Substitutions in a minibinder against ribonuclease VapC

The target is ribonuclease VapC from Bacillota, a member of a family of bacterial toxins that cleave RNA. Its site is largely helical, with hydrophobic side chains and several charged residues, and faces a 94-residue helical minibinder. All structures and binding outcomes described here are predicted rather than measured.

Target sequence: MERVMVDTSAVYALLDRSDKRHAQAKKLLHHLRVTSAPILLTNFVVAECHALIAGRLGPDLGRAWLRGLVWPVERVTEEDENRAREIILTYEDKSFSYTDATTFALMERLNIGTVFAFDIHFAQFGFRLLRD

Starting binder sequence: GLRRLAEALRAQYRRDLRGLLAKFEAFEQRAAEIRRAGGPDEAEQLDELNWDVFETSVDDMADELETDEAAERARRAMGVPPEEADAEIFRPDQ

In silico complex, binder last:
Amino acid sequence: MERVMVDTSAVYALLDRSDKRHAQAKKLLHHLRVTSAPILLTNFVVAECHALIAGRLGPDLGRAWLRGLVWPVERVTEEDENRAREIILTYEDKSFSYTDATTFALMERLNIGTVFAFDIHFAQFGFRLLRD
Amino acid sequence: GLRRLAEALRAQYRRDLRGLLAKFEAFEQRAAEIRRAGGPDEAEQLDELNWDVFETSVDDMADELETDEAAERARRAMGVPPEEADAEIFRPDQ
Repeated sequence: MERVMVDTSAVYALLDRSDKRHAQAKKLLHHLRVTSAPILLTNFVVAECHALIAGRLGPDLGRAWLRGLVWPVERVTEEDENRAREIILTYEDKSFSYTDATTFALMERLNIGTVFAFDIHFAQFGFRLLRD
Repeated sequence: GLRRLAEALRAQYRRDLRGLLAKFEAFEQRAAEIRRAGGPDEAEQLDELNWDVFETSVDDMADELETDEAAERARRAMGVPPEEADAEIFRPDQ
């Protein structure tokens, strides 16, 4: 079973019922559940989600996010960060965030080809956006 | 005055976190029970529980965000000054 990386943009779409991608995010999450897909997030994505939730909904729900985070969290290594900096500096015509670039680097290192995300930058870098 | 009106609007749209916290406690207890039993299906049971935990937490947080936005809309419609503007930091790909 191929592992699926989860990005902040997917978590955000799941949280915001007024987001136009909310219905699709729910459908994709259900698909991951029924297929028993192995899921992971990076520690940088966990931190980004916590900042968004705690900042918008308060520290108690930020703690709830961490308490409910039941899937493996893959640590971004120094090697991943070095690679992420290379990616950002090489792709001068792209506006990759540091979080995105570390996710790209980690996915390269672990040979993870599929991401649950709504950020087109993943596809631009060569990863497959989860669609079913 | 306006202070009392603002307090009433907050009370009307107050988040209820007690339900979510109780659900987490029950999930943690259930996980401990599964691990103590240690049967051949342990990994499958924990995986199914993890899915219940994640979907429940996301749905409850979505409820809280929707409730908070409804309170802000009601406050604006009544002319009460906003407490906090929504932050664009919720756009992870900018």

Step 1 applies F90->K to the starting design, the initial running best, and is predicted to leave binding about the same. Neither side chain at this helix 3 position makes a steady target contact, although binder L65 loses its packing against target R56. The substitution is not kept.

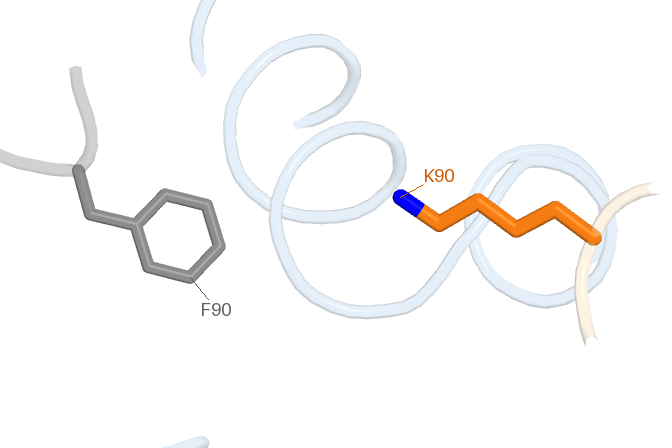
F90->K, with no target residue near enough to draw; close-ups show the old side chain in gray, the new one in orange and target residues in blue. Throughout, dashed lines are the polar contacts of just the one model drawn; the text counts only contacts that most of the models share.

Step 2 combines E55->K, E84->D and I89->V and is expected to reduce affinity sharply. In the running best, E55 on helix 2 lies against target R33 and forms a salt bridge with it, while the other two positions have no steady contacts. The variant cannot be placed reliably and is dropped. Repulsion between lysine and arginine may contribute, but the substitution is not tested alone.

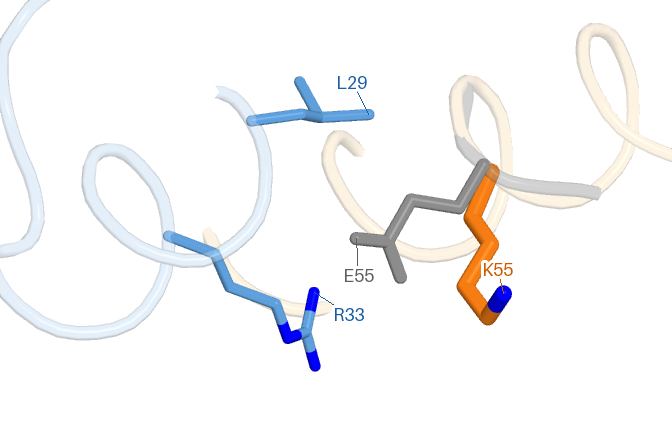
E55->K beside target L29 and R33.

In step 3, F54->T is predicted to weaken binding. The phenylalanine, on helix 2, rests against target L29 and W71; threonine keeps both partners and adds a hydrogen bond to W71. In this background, that bond may not make up for the smaller hydrophobic surface. F54 stays.

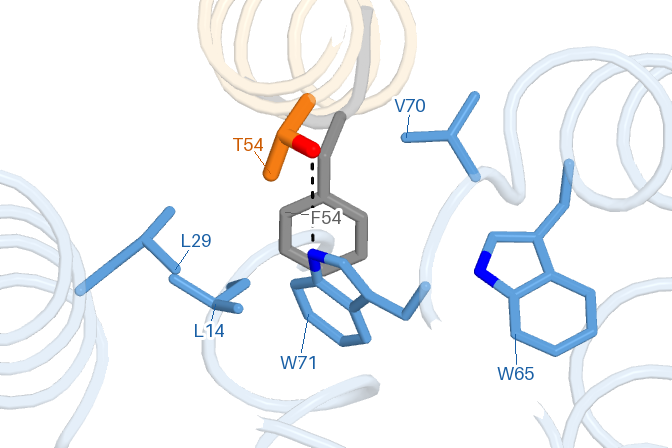
F54->T among target L14, L29, W65, V70 and W71.

Step 4, V58->Y, is predicted to impair binding severely. The valine on helix 2 contacts target L14, whereas the tyrosine variant has no dependable binding mode. The large phenolic ring probably does not fit a space suited to a compact hydrophobic group, and V58 is retained.

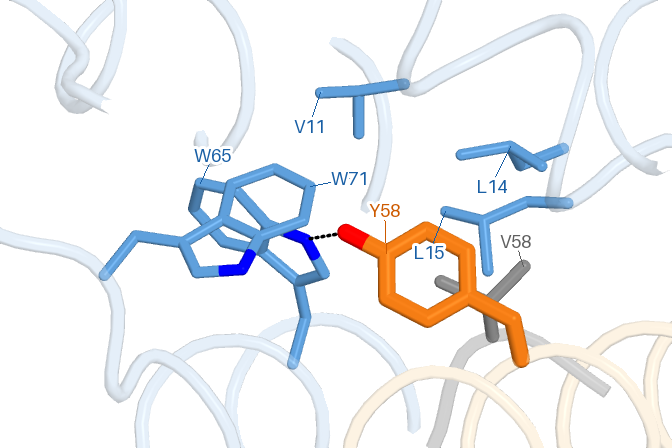
V58->Y with target V11, L14, L15, W65 and W71.

With E55->W in step 5, the binder is predicted to bind far more weakly. No reliable complex emerges, and the variant is set aside. Like lysine, tryptophan cannot reproduce the salt bridge to target R33, which suggests that the negative charge here matters, although bulk may also play a part.

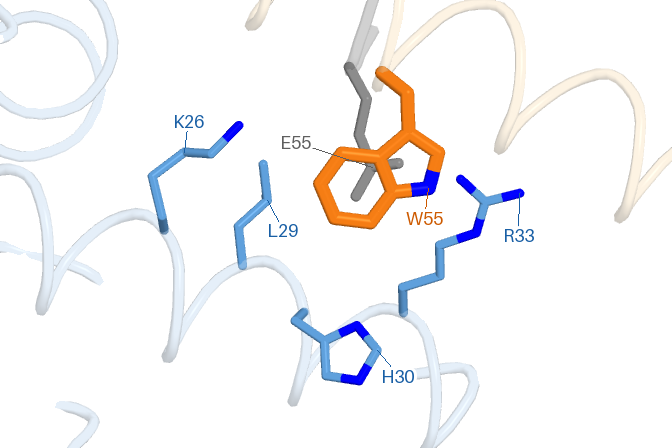
E55->W, laid onto the earlier design's pose, near target K26, L29, H30 and R33.

Step 6 introduces F54->L, D86->Q and D93->K, which together are expected to reduce affinity greatly. Of the replaced residues, only F54 has steady target partners, L29 and W71, and the variant's placement is too uncertain to assign new ones. Leucine may fit that surface poorly, but its effect cannot be separated from the two charge changes. None is kept.

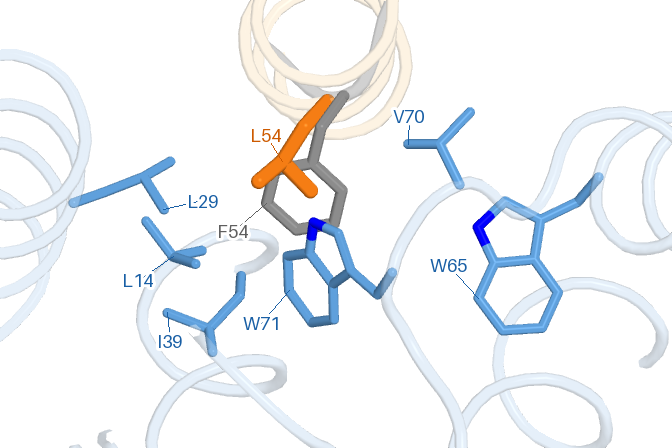
F54->L among target L14, L29, I39, W65, V70 and W71.

F54->W, in step 7, is predicted to weaken binding greatly. Although the side chain remains aromatic, the packing against target L29 and W71 gives way to an uncertain complex. The larger indole may be hard to accommodate, so shape seems to matter beyond hydrophobicity alone. The starting design remains the running best.

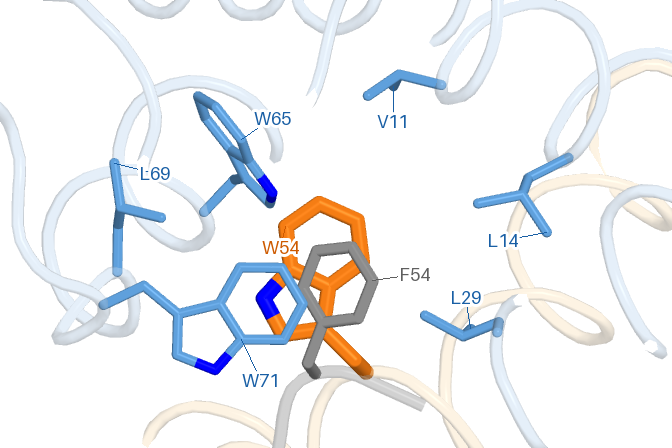
F54->W with target V11, L14, L29, W65, L69 and W71.

Step 8 makes D68->I and is expected to enhance affinity greatly. This helix 2 position trades a salt bridge with target R56 for packing against target L57. Binder Y13, F54 and M61 also gain contacts with target L61, W65 and L57, respectively. Covering the leucine with a nonpolar side chain appears to be worth more than the ion pair, and this variant becomes the running best.

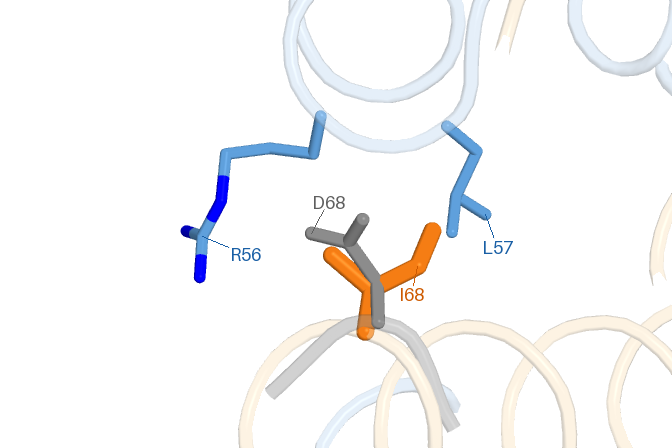
D68->I beside target R56 and L57.

Step 9 combines F24->L, F54->T and L65->H, with little predicted change in binding. On helix 1, L24 keeps target A64 and R67 but no longer reaches G68. T54 gives up several hydrophobic contacts while hydrogen bonding to target W71, and H65 on helix 2 keeps target D16 and L57 but loses R56. Gains and losses may cancel, and the set is not adopted.

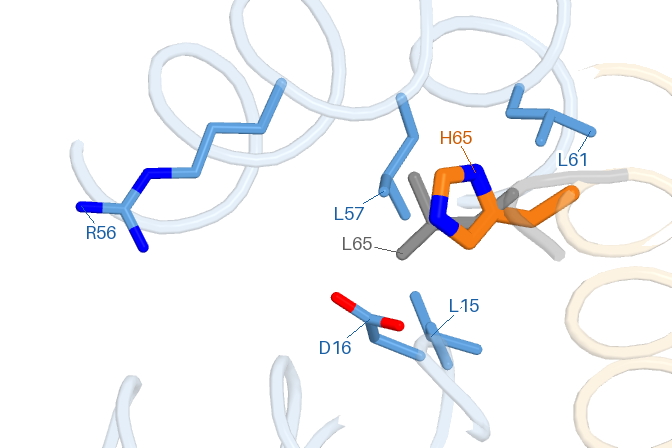
L65->H with target L15, D16, R56, L57 and L61.

In step 10, E72->R is predicted to strengthen binding. The glutamate on helix 2 has no steady partner, whereas arginine hydrogen bonds to the backbone of target R56. Its length and hydrogen bond donors plausibly let it reach a carbonyl that glutamate cannot use. Binder F90 also gains contact with target P59. R72 joins I68 in the running best.

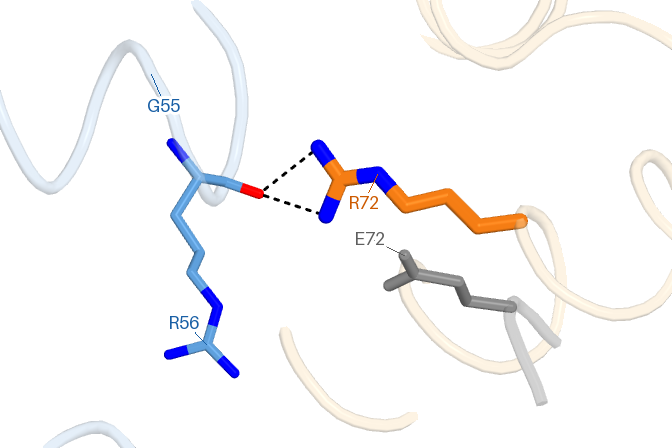
E72->R next to target G55 and R56.

Step 11 brings together R3->E, E64->I and Q94->R and is predicted to impair binding. I64 on helix 2 touches target L61, as the glutamate does, and positions 3 and 94 have no steady contacts before or after. Binder Y13 and V58 lose packing against target L61 and L15, respectively, but the contacts do not identify which substitution is responsible. The set is dropped.

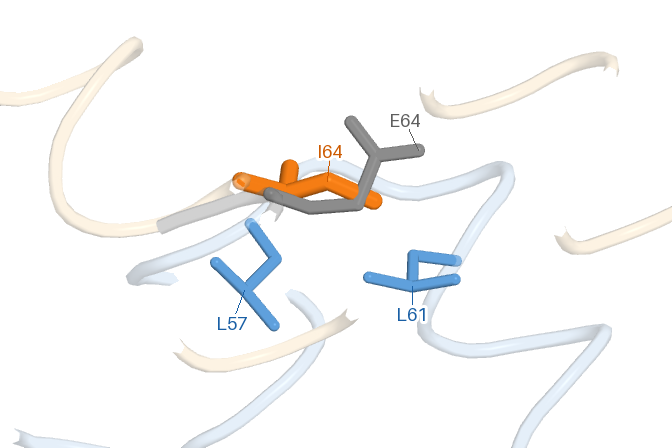
E64->I near target L57 and L61.

L65->V in step 12 leaves expected affinity essentially unchanged. Leucine spans target D16, R56 and L57, while the shorter valine reaches only L57, and binder I68 shifts from target L57 to L61. The extra packing of leucine therefore seems to add little. The running best keeps L65.

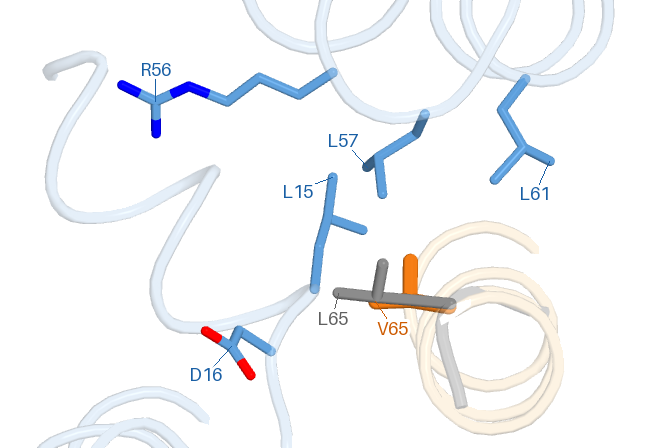
L65->V with target L15, D16, R56, L57 and L61.

After R14->H, F24->W and R72->Y in step 13, the binder is predicted to bind much more weakly. H14 on helix 1 loses a salt bridge to target D60, W24 keeps target R67 and G68 but loses A64, and Y72 lacks the hydrogen bond to the target R56 backbone. Any of these losses could contribute, and none of the substitutions is carried forward.

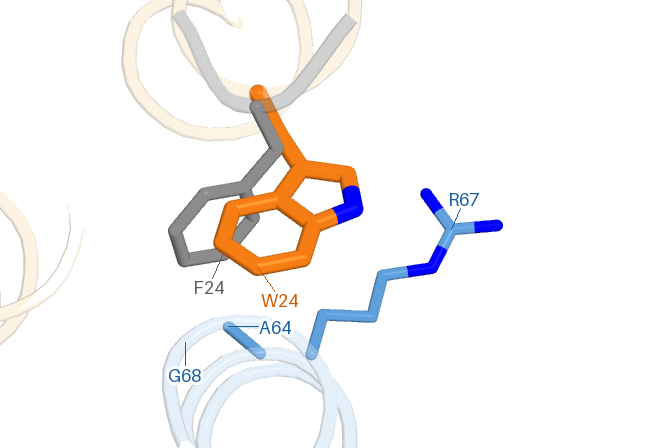
F24->W beside target A64, R67 and G68.

Step 14 combines F54->T, E64->I and L65->K and is predicted to improve binding. K65 loses target R56 but lies against Y12, D16 and L57 and forms a salt bridge with D16; lysine's aliphatic stem and charged tip suit such a mixed patch. I64 maintains contact with target L61. T54 keeps target L29 and exchanges packing against W65 and W71 for a hydrogen bond to W71. The salt bridge is a plausible source of the gain, but no variant isolates it, and all three substitutions enter the running best.

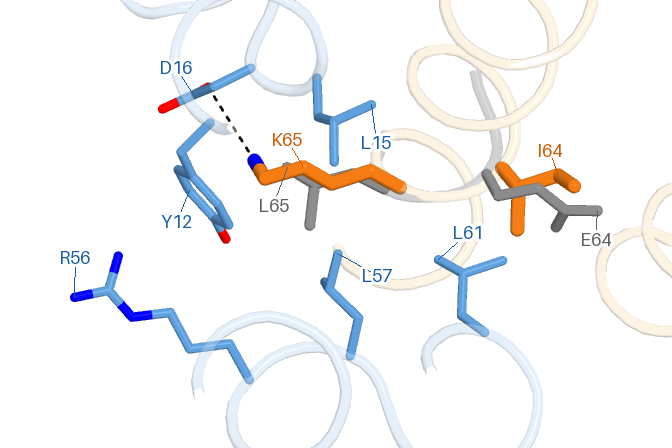
L65->K and E64->I with target Y12, L15, D16, R56, L57 and L61.

Step 15, the reversal R72->E, is expected to reduce affinity. The hydrogen bond to the target R56 backbone disappears, along with the salt bridge from binder R14 to target D60 and the packing of binder F90 against target L57 and G58. This agrees with step 10 in a different background, and R72 stays.

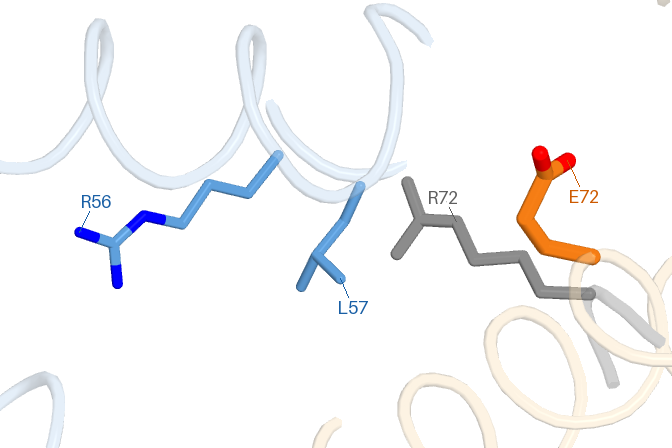
R72->E near target R56 and L57.

Step 16 makes D59->A, A62->L and D63->L on helix 2, and predicted binding holds about level. A59 loses a salt bridge to target K26 and a backbone hydrogen bond with R17, and L63 only grazes target R17 where aspartate forms an ion pair. L62 adds target D16 to its contacts with L15 and R17. Added packing may offset the lost polar interactions, and the running best is unchanged.

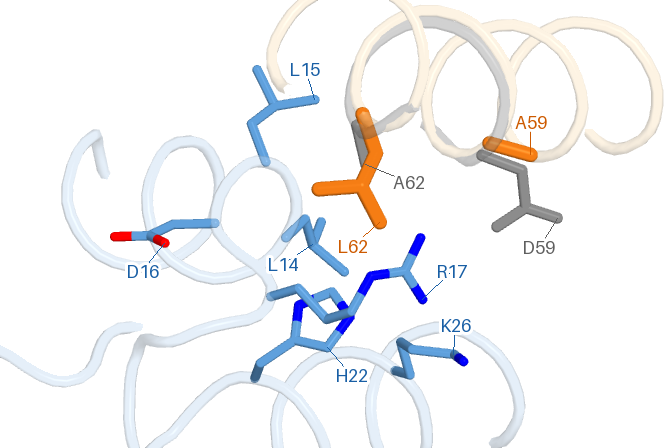
A62->L and D59->A with target L14, L15, D16, R17, H22 and K26.

The best design overall is that of step 14. It carries F54->T, E64->I, L65->K, D68->I and E72->R, has a confidently modelled interface, and is predicted to bind far more tightly than the start.

Final binder sequence: GLRRLAEALRAQYRRDLRGLLAKFEAFEQRAAEIRRAGGPDEAEQLDELNWDVTETSVDDMADIKETIEAARRARRAMGVPPEEADAEIFRPDQ

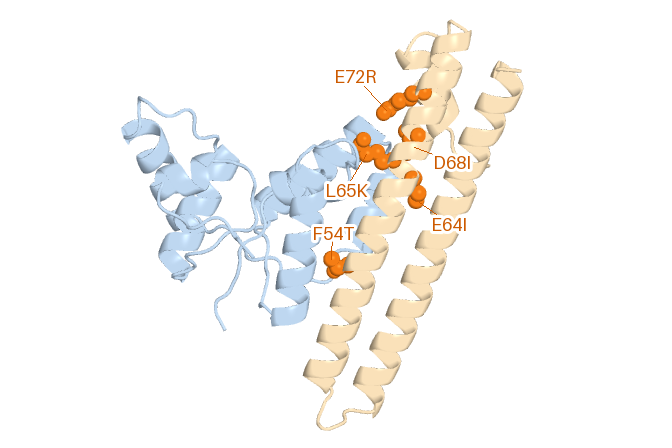
The whole final complex, with the target in pale blue, the binder in pale orange and the side chains that differ from the start as orange spheres.

The predictions favor a binder whose helix 2 lays nonpolar side chains along the target's leucines and tryptophans and pairs with the charges around them. The clearest preferences are for isoleucine at 68 against target L57, arginine at 72 reaching the target R56 backbone, glutamate at 55 opposite target R33, and a compact valine at 58 against target L14. Binder K65, paired with target D16, is favored together with I64 and T54, although in the starting design phenylalanine outranks threonine at 54. Binder W51 and M61 pack broadly but are never varied, and helix 1 contributes R14 opposite target D60 and F24 over target A64, R67 and G68.

The predictions disfavor tryptophan at 54, tyrosine at 58, removal of the acid at 55, and acidic residues at 68 or 72. Leucine at 54 and the joint replacement of R14, F24 and R72 are also best avoided, though that evidence comes only from combined substitutions. Position 90, and positions 59, 62 and 63 as a group, tolerate the changes tried.